Mutating a nanobody against a Hymenobacter homeodomain-like domain-containing protein

Target sequence: MVLTKSVHPDPGMEPLTREQQIEALRKNLTVADQEKICARHHIGRATYYRIIQAFDLKNKVMLDIVQLAEANKQAADQRAEQAAASLKKLL

Starting nanobody, numbered sequentially along the chain: QVQLVESGGRLVQTGGSLRLSCAASGDTSSIGRMGWFRQAPGKEREFVAAIFPFLGFRYYADSVAGRFTISRDNAKNTVALQMNSLKPEDTAIYYCAARDRRSFDPDFDYWGQGTQVTVSS

Predicted complex (target, then binder):
Amino acid sequence: MVLTKSVHPDPGMEPLTREQQIEALRKNLTVADQEKICARHHIGRATYYRIIQAFDLKNKVMLDIVQLAEANKQAADQRAEQAAASLKKLL
Amino acid sequence: QVQLVESGGRLVQTGGSLRLSCAASGDTSSIGRMGWFRQAPGKEREFVAAIFPFLGFRYYADSVAGRFTISRDNAKNTVALQMNSLKPEDTAIYYCAARDRRSFDPDFDYWGQGTQVTVSS
Repeated sequence: MVLTKSVHPDPGMEPLTREQQIEALRKNLTVADQEKICARHHIGRATYYRIIQAFDLKNKVMLDIVQLAEANKQAADQRAEQAAASLKKLL
Repeated sequence: QVQLVESGGRLVQTGGSLRLSCAASGDTSSIGRMGWFRQAPGKEREFVAAIFPFLGFRYYADSVAGRFTISRDNAKNTVALQMNSLKPEDTAIYYCAARDRRSFDPDFDYWGQGTQVTVSS
């Protein structure tokens, strides 16, 4: 089976470009995440960046990268939600 | 611990449209990637579409790209599949699937009972 990528924000928003998708992904990855992926899959830094730039969601290394970014995004969203709730109680 | 329930499958004409829905219940905080698979009689289950919950990336099997759209409402823990330009070869039981984000395996962990879609000539 050949998978075709299509990445869109929620309905009512303009579609992200590939560059915007890659930026959204990269904002949620650390150097430690990069090192973990490279060690796990036995790839170098150049190959890591090439996989991200290709943005092929059928590639298993890419899926692993996205899963890490997803976890980081979830954690960041939870911290922001808690901060907003705490501020609301103070106001 | 997670239950998935599909709905919306029915008989439609070739060229028609149909929207499937999947509701998740139980320990929904553990749910990561969600998707749709289908199985036609005598064939193996095949991937249709998937969506990530936080960054919102979506991807599709080549056979449905451009015709089907997956969407997700994280607040309601639902995922939908909008199916346009339906063909007889889209006839199948459609299954909702979800991955437990705590799992080591990248495969989907939870599966619904399926909903029948039949596309007539």

All structures and binding effects here are model predictions, and experiments might show something different.

1. F54W/R58H. Predicted binding is reduced relative to the starting design, our first reference. In CDR2, Phe54 lies against target Glu70, Lys73 and Gln74, with a backbone hydrogen bond to Glu70. Trp54 reaches toward target Leu25 and Asn28 in a shifted pose, and both it and binder Leu55 lose their backbone bonds to Glu70. His58 also lacks the hydrogen bonds Arg58 makes to the backbone of target His8 and Pro9. Either loss could outweigh the new contacts.

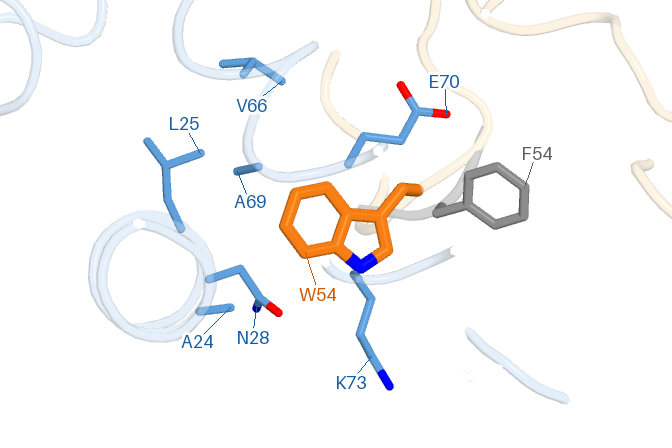
F54W near target Leu25, Asn28, Glu70 and Lys73, with the old binder laid onto the new pose, the old side chain gray, the new one orange and target residues blue. Here and below, any dashes link polar atoms that lie close in one sampled model; the discussion ignores those that don't recur across predictions.

2. S29H/F52H. The predicted effect is strongly negative, and no reliable complex emerges. Ser29 in CDR1 has no consistent target contact, whereas Phe52 in CDR2 rests on target Leu63, Val66 and Glu70. A polar histidine probably suits this largely hydrophobic patch poorly, though His29 may contribute.

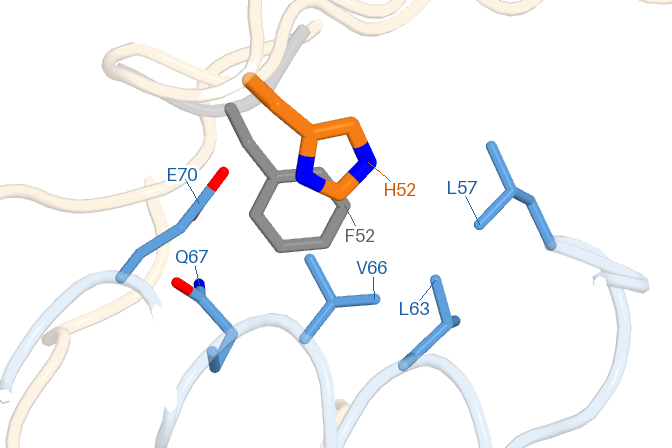
F52H with target Leu63, Val66, Gln67 and Glu70.

3. F54S/R101L. This mutant is expected to enhance affinity and becomes the reference. As the pose shifts, Ser54 keeps the backbone bond to target Glu70 and adds a side-chain hydrogen bond to it, suggesting that this polar stretch of helix needs no aromatic ring. In CDR3, Leu101 trades the hydrogen bond from Arg101 to target Gln74 for broader contact with Glu70, Ala71 and Gln74. Either mutation could supply the gain.

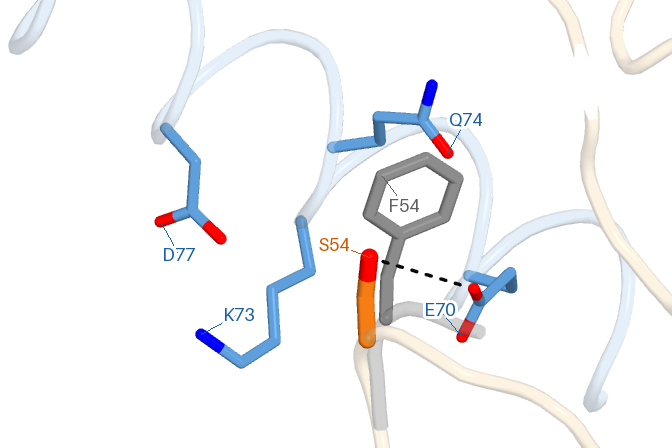
F54S with target Glu70, Lys73, Gln74 and Asp77.

4. P53W/F57I. Predicted binding is improved, and both CDR2 mutations pass into the reference. Trp53, like the proline before it, only grazes the target. Ile57 retains contact with target Gln21 and Phe55, exchanging Leu25 and Val66 for Leu57, while binder Arg99 loses contact with target Gln67. A branched aliphatic side chain plausibly fits this hydrophobic surface, but the contacts do not clearly explain the improvement.

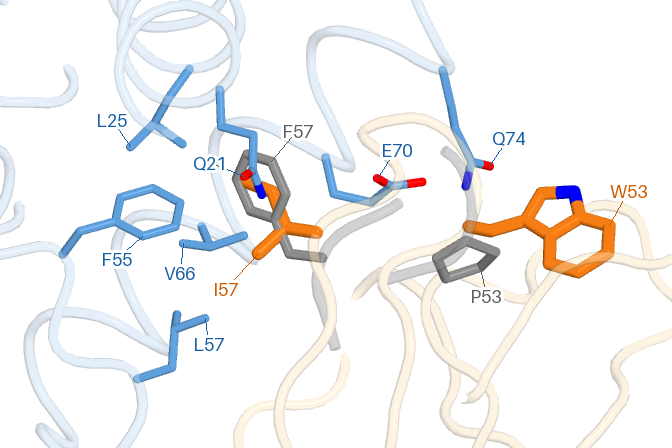
F57I and P53W with target Gln21, Phe55, Leu57, Glu70 and Gln74.

5. G32F/L55I. The predicted effect is negative. Gly32 in CDR1 hardly reaches the target; Phe32 presses against target Glu70 and Ala71, and binder Leu101 loses its Glu70 contact. Ile55 keeps the backbone bond to Glu70, but its side chain leaves target Glu70 and Lys73 for Ala24, Leu25 and Asn28. The new contacts may simply displace more useful ones.

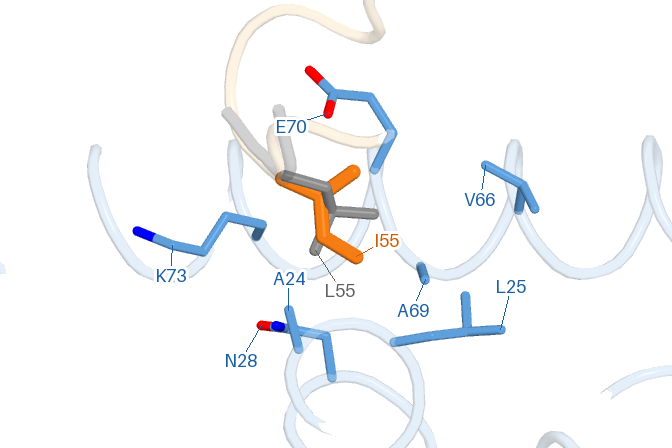
L55I with target Ala24, Leu25, Asn28, Ala69, Glu70 and Lys73.

6. I31V/G32S. Predicted binding is essentially unchanged, so the reference stays. Val31 preserves the hydrogen bond from Ile31 to target Gln74, as befits a bond made through the backbone. Ser32 adds a hydrogen bond to target Gln67 in a shifted pose, without evident benefit. These modest CDR1 changes appear to be tolerated together.

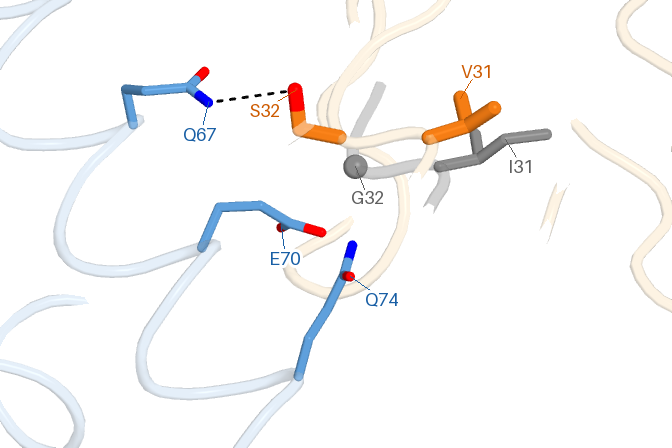
G32S and I31V with target Gln67, Glu70 and Gln74.

7. F52V/R58G. We expect this pair to reduce affinity sharply. Phe52 spans target Leu63, Val66, Gln67 and Glu70, of which the smaller Val52 reaches only Glu70. The pose moves, and hydrogen bonds from binder Ile31, Arg33 and Ser54 disappear, although Arg33 gains a salt bridge to target Glu70. Arg58 has only marginal contacts in the reference, making the missing ring the likelier cause, though glycine could also loosen CDR2.

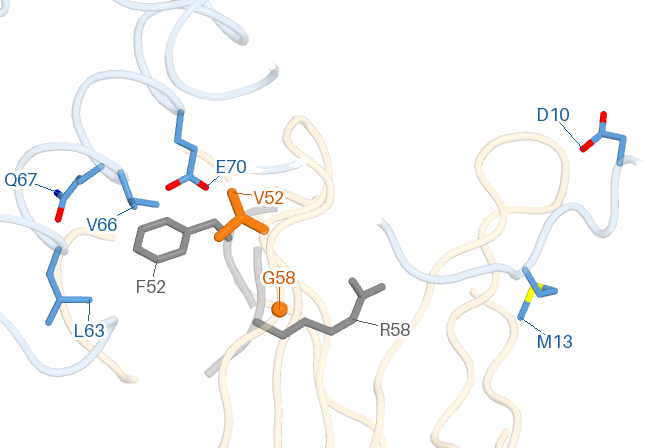
F52V and R58G with target Met13, Leu63, Val66, Gln67 and Glu70.

8. G32V/L55P. Predicted binding is greatly reduced, with no dependable docking arrangement. Leu55 normally contacts target Ala69, Glu70 and Lys73 and bonds to Glu70 through its backbone. Proline has no amide hydrogen and restricts the backbone, so it could disrupt this part of CDR2. Valine may separately crowd the space at binder position 32.

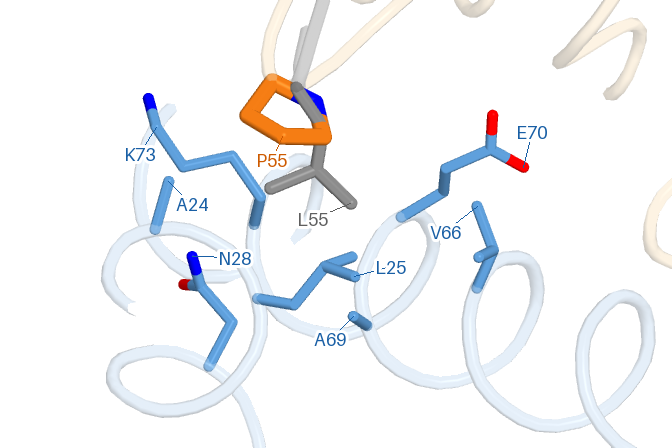
L55P with target Ala69, Glu70 and Lys73.

9. S103N/F104R. The predicted effect of these CDR3 mutations is neutral, and neither is kept. Asn103 makes the same backbone bond to target Gln67 as Ser103. Phe104 only brushes target Arg40, while Arg104 lies against it, bringing like charges together. Added contact may offset the repulsion, or this edge of the interface may matter little.

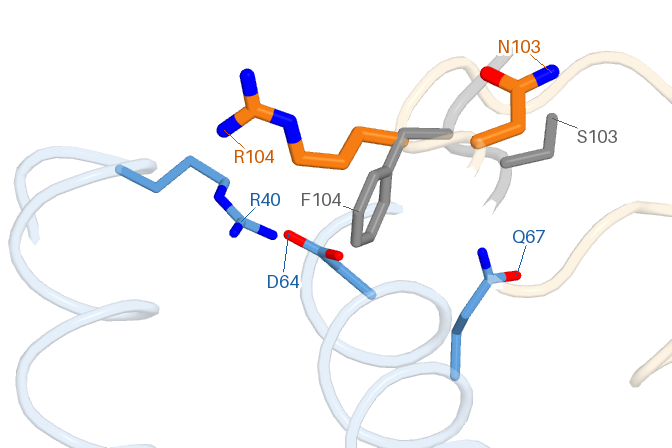
F104R and S103N with target Arg40, Asp64 and Gln67.

10. G32S/F52L. Here the predicted effect is strongly negative. Ser32 stays as peripheral as glycine, while Leu52 retains only target Val66 from the phenylalanine's patch. Binder Arg33 loses its bond to target Gln67, and binder Leu101 loses contact with Glu70 and Gln74. Since mutant 6 tolerates Ser32, Leu52 is the probable cause: hydrophobicity alone seems insufficient without the broad ring.

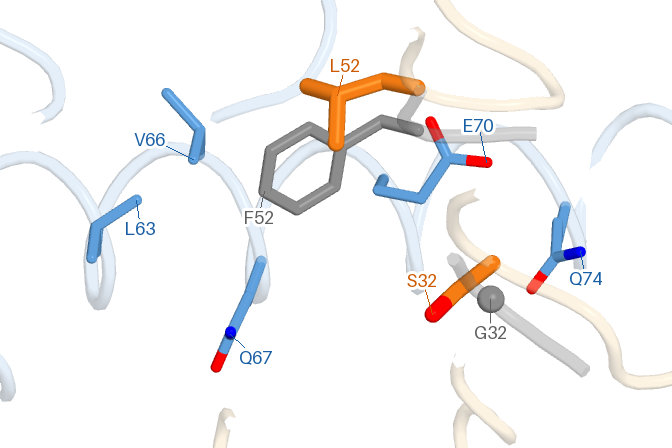
F52L and G32S with target Leu63, Val66, Gln67, Glu70 and Gln74.

11. G32P/L101Y. This combination is expected to reduce affinity substantially. Pro32 gains contact with target Gln67 and Glu70. Tyr101, however, merely skims Gln67, giving up the leucine's backbone bond to it and its contacts with target Glu70, Ala71 and Gln74. Tyrosine may be too bulky here, or proline may distort the neighboring loop.

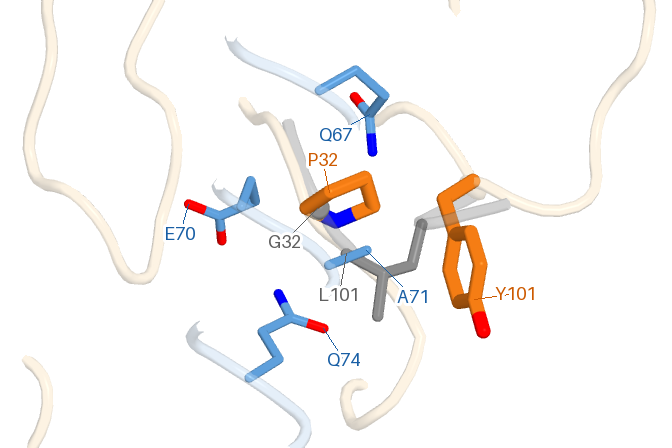
L101Y and G32P with target Gln67, Glu70, Ala71 and Gln74.

12. I31P/Y59L. Predicted binding is much reduced. Pro31 preserves the backbone bond to target Gln74. In CDR2, Tyr59 covers target Leu57 and Leu63, but Leu59 reaches only Leu57. Poorer coverage of this hydrophobic patch is a plausible cause, although a stiffened CDR1 cannot be excluded.

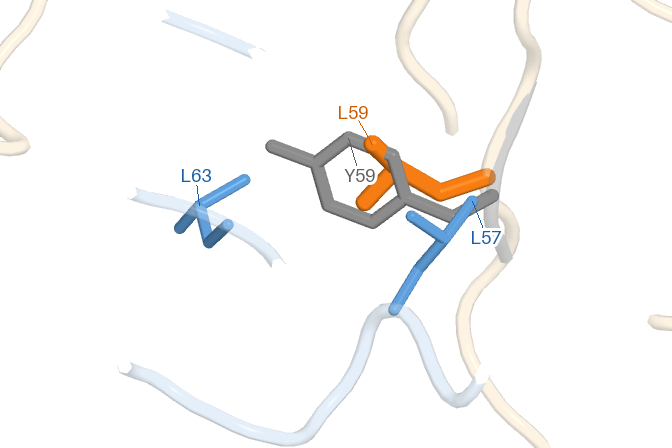
Y59L with target Leu57 and Leu63.

13. S54D/L101N. The predicted effect is positive, making this mutant the reference. Asp54 keeps the backbone bond to target Glu70 and adds a hydrogen bond to Gln74, despite nearby negative charges on target Glu70 and Asp77. Asn101 hydrogen-bonds to target Gln67, Glu70 and Gln74 while still touching Ala71; its amide, both donor and acceptor, seems well matched to this polar face. Binder Ser29 also gains a backbone bond to target Gln78. The two mutations' contributions are not separated.

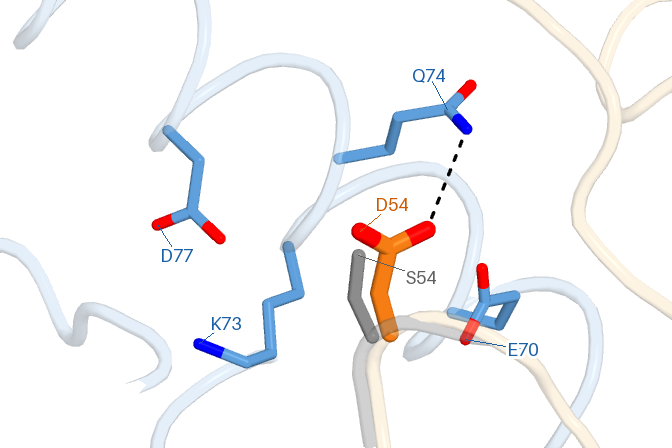
S54D with target Glu70, Lys73, Gln74 and Asp77.

14. D54R/R99S. This mutant is expected to reduce affinity. Arg54 forms a salt bridge with target Glu70 but lacks the aspartate's hydrogen bond to Gln74. In CDR3, the short Ser99 loses the bond from Arg99 to target Gln67. The pose shifts, and binder Ser29, Ile31 and Asn101 lose bonds to target Gln78, Gln74 and Glu70, respectively. Better charge pairing apparently fails to compensate for the thinner network.

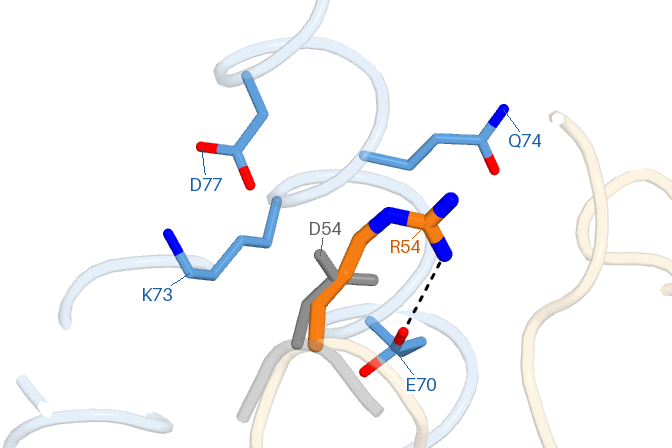
D54R with target Glu70, Lys73, Gln74 and Asp77.

15. D54S/R99K. Predicted binding is about unchanged, and the reference stands. Ser54 hydrogen-bonds to target Glu70 in place of Gln74 and removes the charge repulsion, while Lys99 scarcely reaches target Gln67. In the shifted pose, binder Asn101 loses side-chain bonds to Gln67 and Glu70, but it and Ser103 gain backbone bonds to Gln67. These changes may balance, suggesting that neither Asp54 nor Arg99 is indispensable.

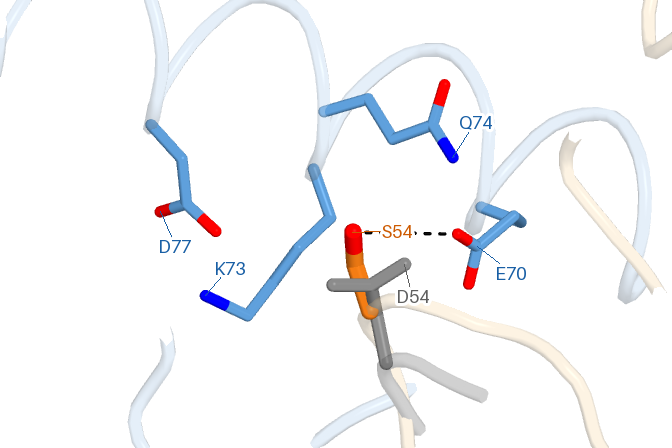
D54S with target Glu70, Lys73, Gln74 and Asp77.

16. I51P/D54G. The predicted effect is severely negative, leaving no credible bound pose. Ile51 makes no persistent target contact, but proline there could deform the strand leading into binder Phe52. Gly54 removes the side chain that meets target Glu70, Lys73 and Gln74 and adds flexibility. Either could unsettle CDR2.

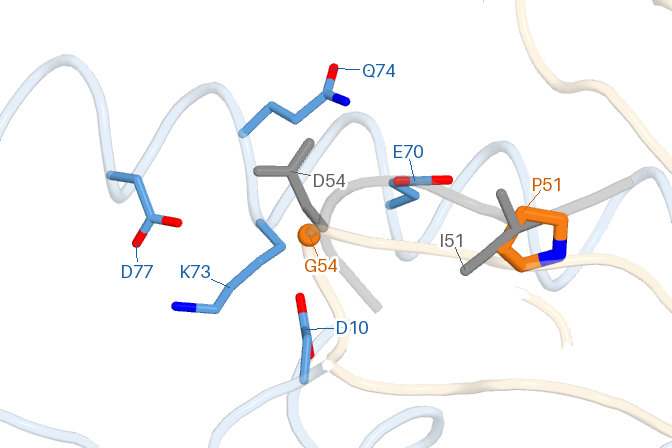
D54G and I51P with target Asp10, Glu70, Lys73, Gln74 and Asp77.

The best design overall is mutant 13, carrying P53W/F54D/F57I/R101N relative to the start. Its predicted binding is greatly improved, and its interface is modelled with confidence.

Final sequence: QVQLVESGGRLVQTGGSLRLSCAASGDTSSIGRMGWFRQAPGKEREFVAAIFWDLGIRYYADSVAGRFTISRDNAKNTVALQMNSLKPEDTAIYYCAARDNRSFDPDFDYWGQGTQVTVSS

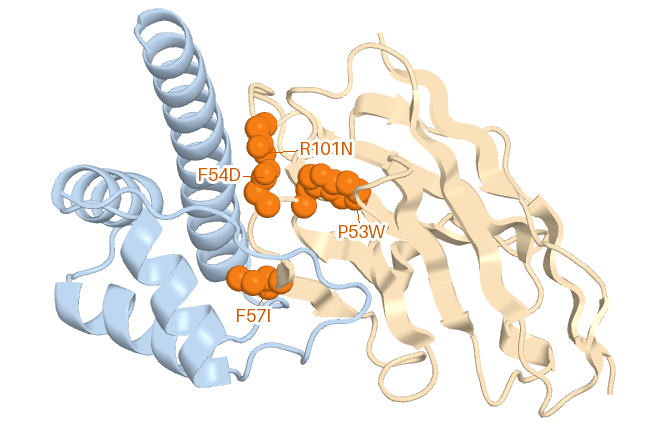
The whole final complex, with the target pale blue, the binder pale orange and side chains that differ from the start as orange spheres.

For this target, the predictions favor hydrophobic coverage beside a hydrogen-bond network. On the hydrophobic side, they favor aromatic binder Phe52 over target Leu63 and Val66, binder Tyr59 over target Leu57 and Leu63, and aliphatic binder Ile57 against target Phe55, Leu57 and Val66. Binder Leu55 lies by target Ala69 and Glu70, sharing with position 54 the backbone bonding to Glu70.

Along target Gln67, Glu70 and Gln74, they favor compact polar side chains: Asp or Ser at binder position 54 and Asn at 101. Binder Arg33 and Arg99 bond to Gln67, the CDR1 backbone bonds to Gln74 and Gln78, and framework Asp62 pairs with target Lys58.

The predictions argue against replacing binder Phe52, shrinking Tyr59, exceeding serine's size at 32, or introducing Trp or Arg at 54, Tyr at 101, or proline at 31, 51 or 55. Each of these warnings comes from paired mutations, and the one for Phe52 has the strongest support.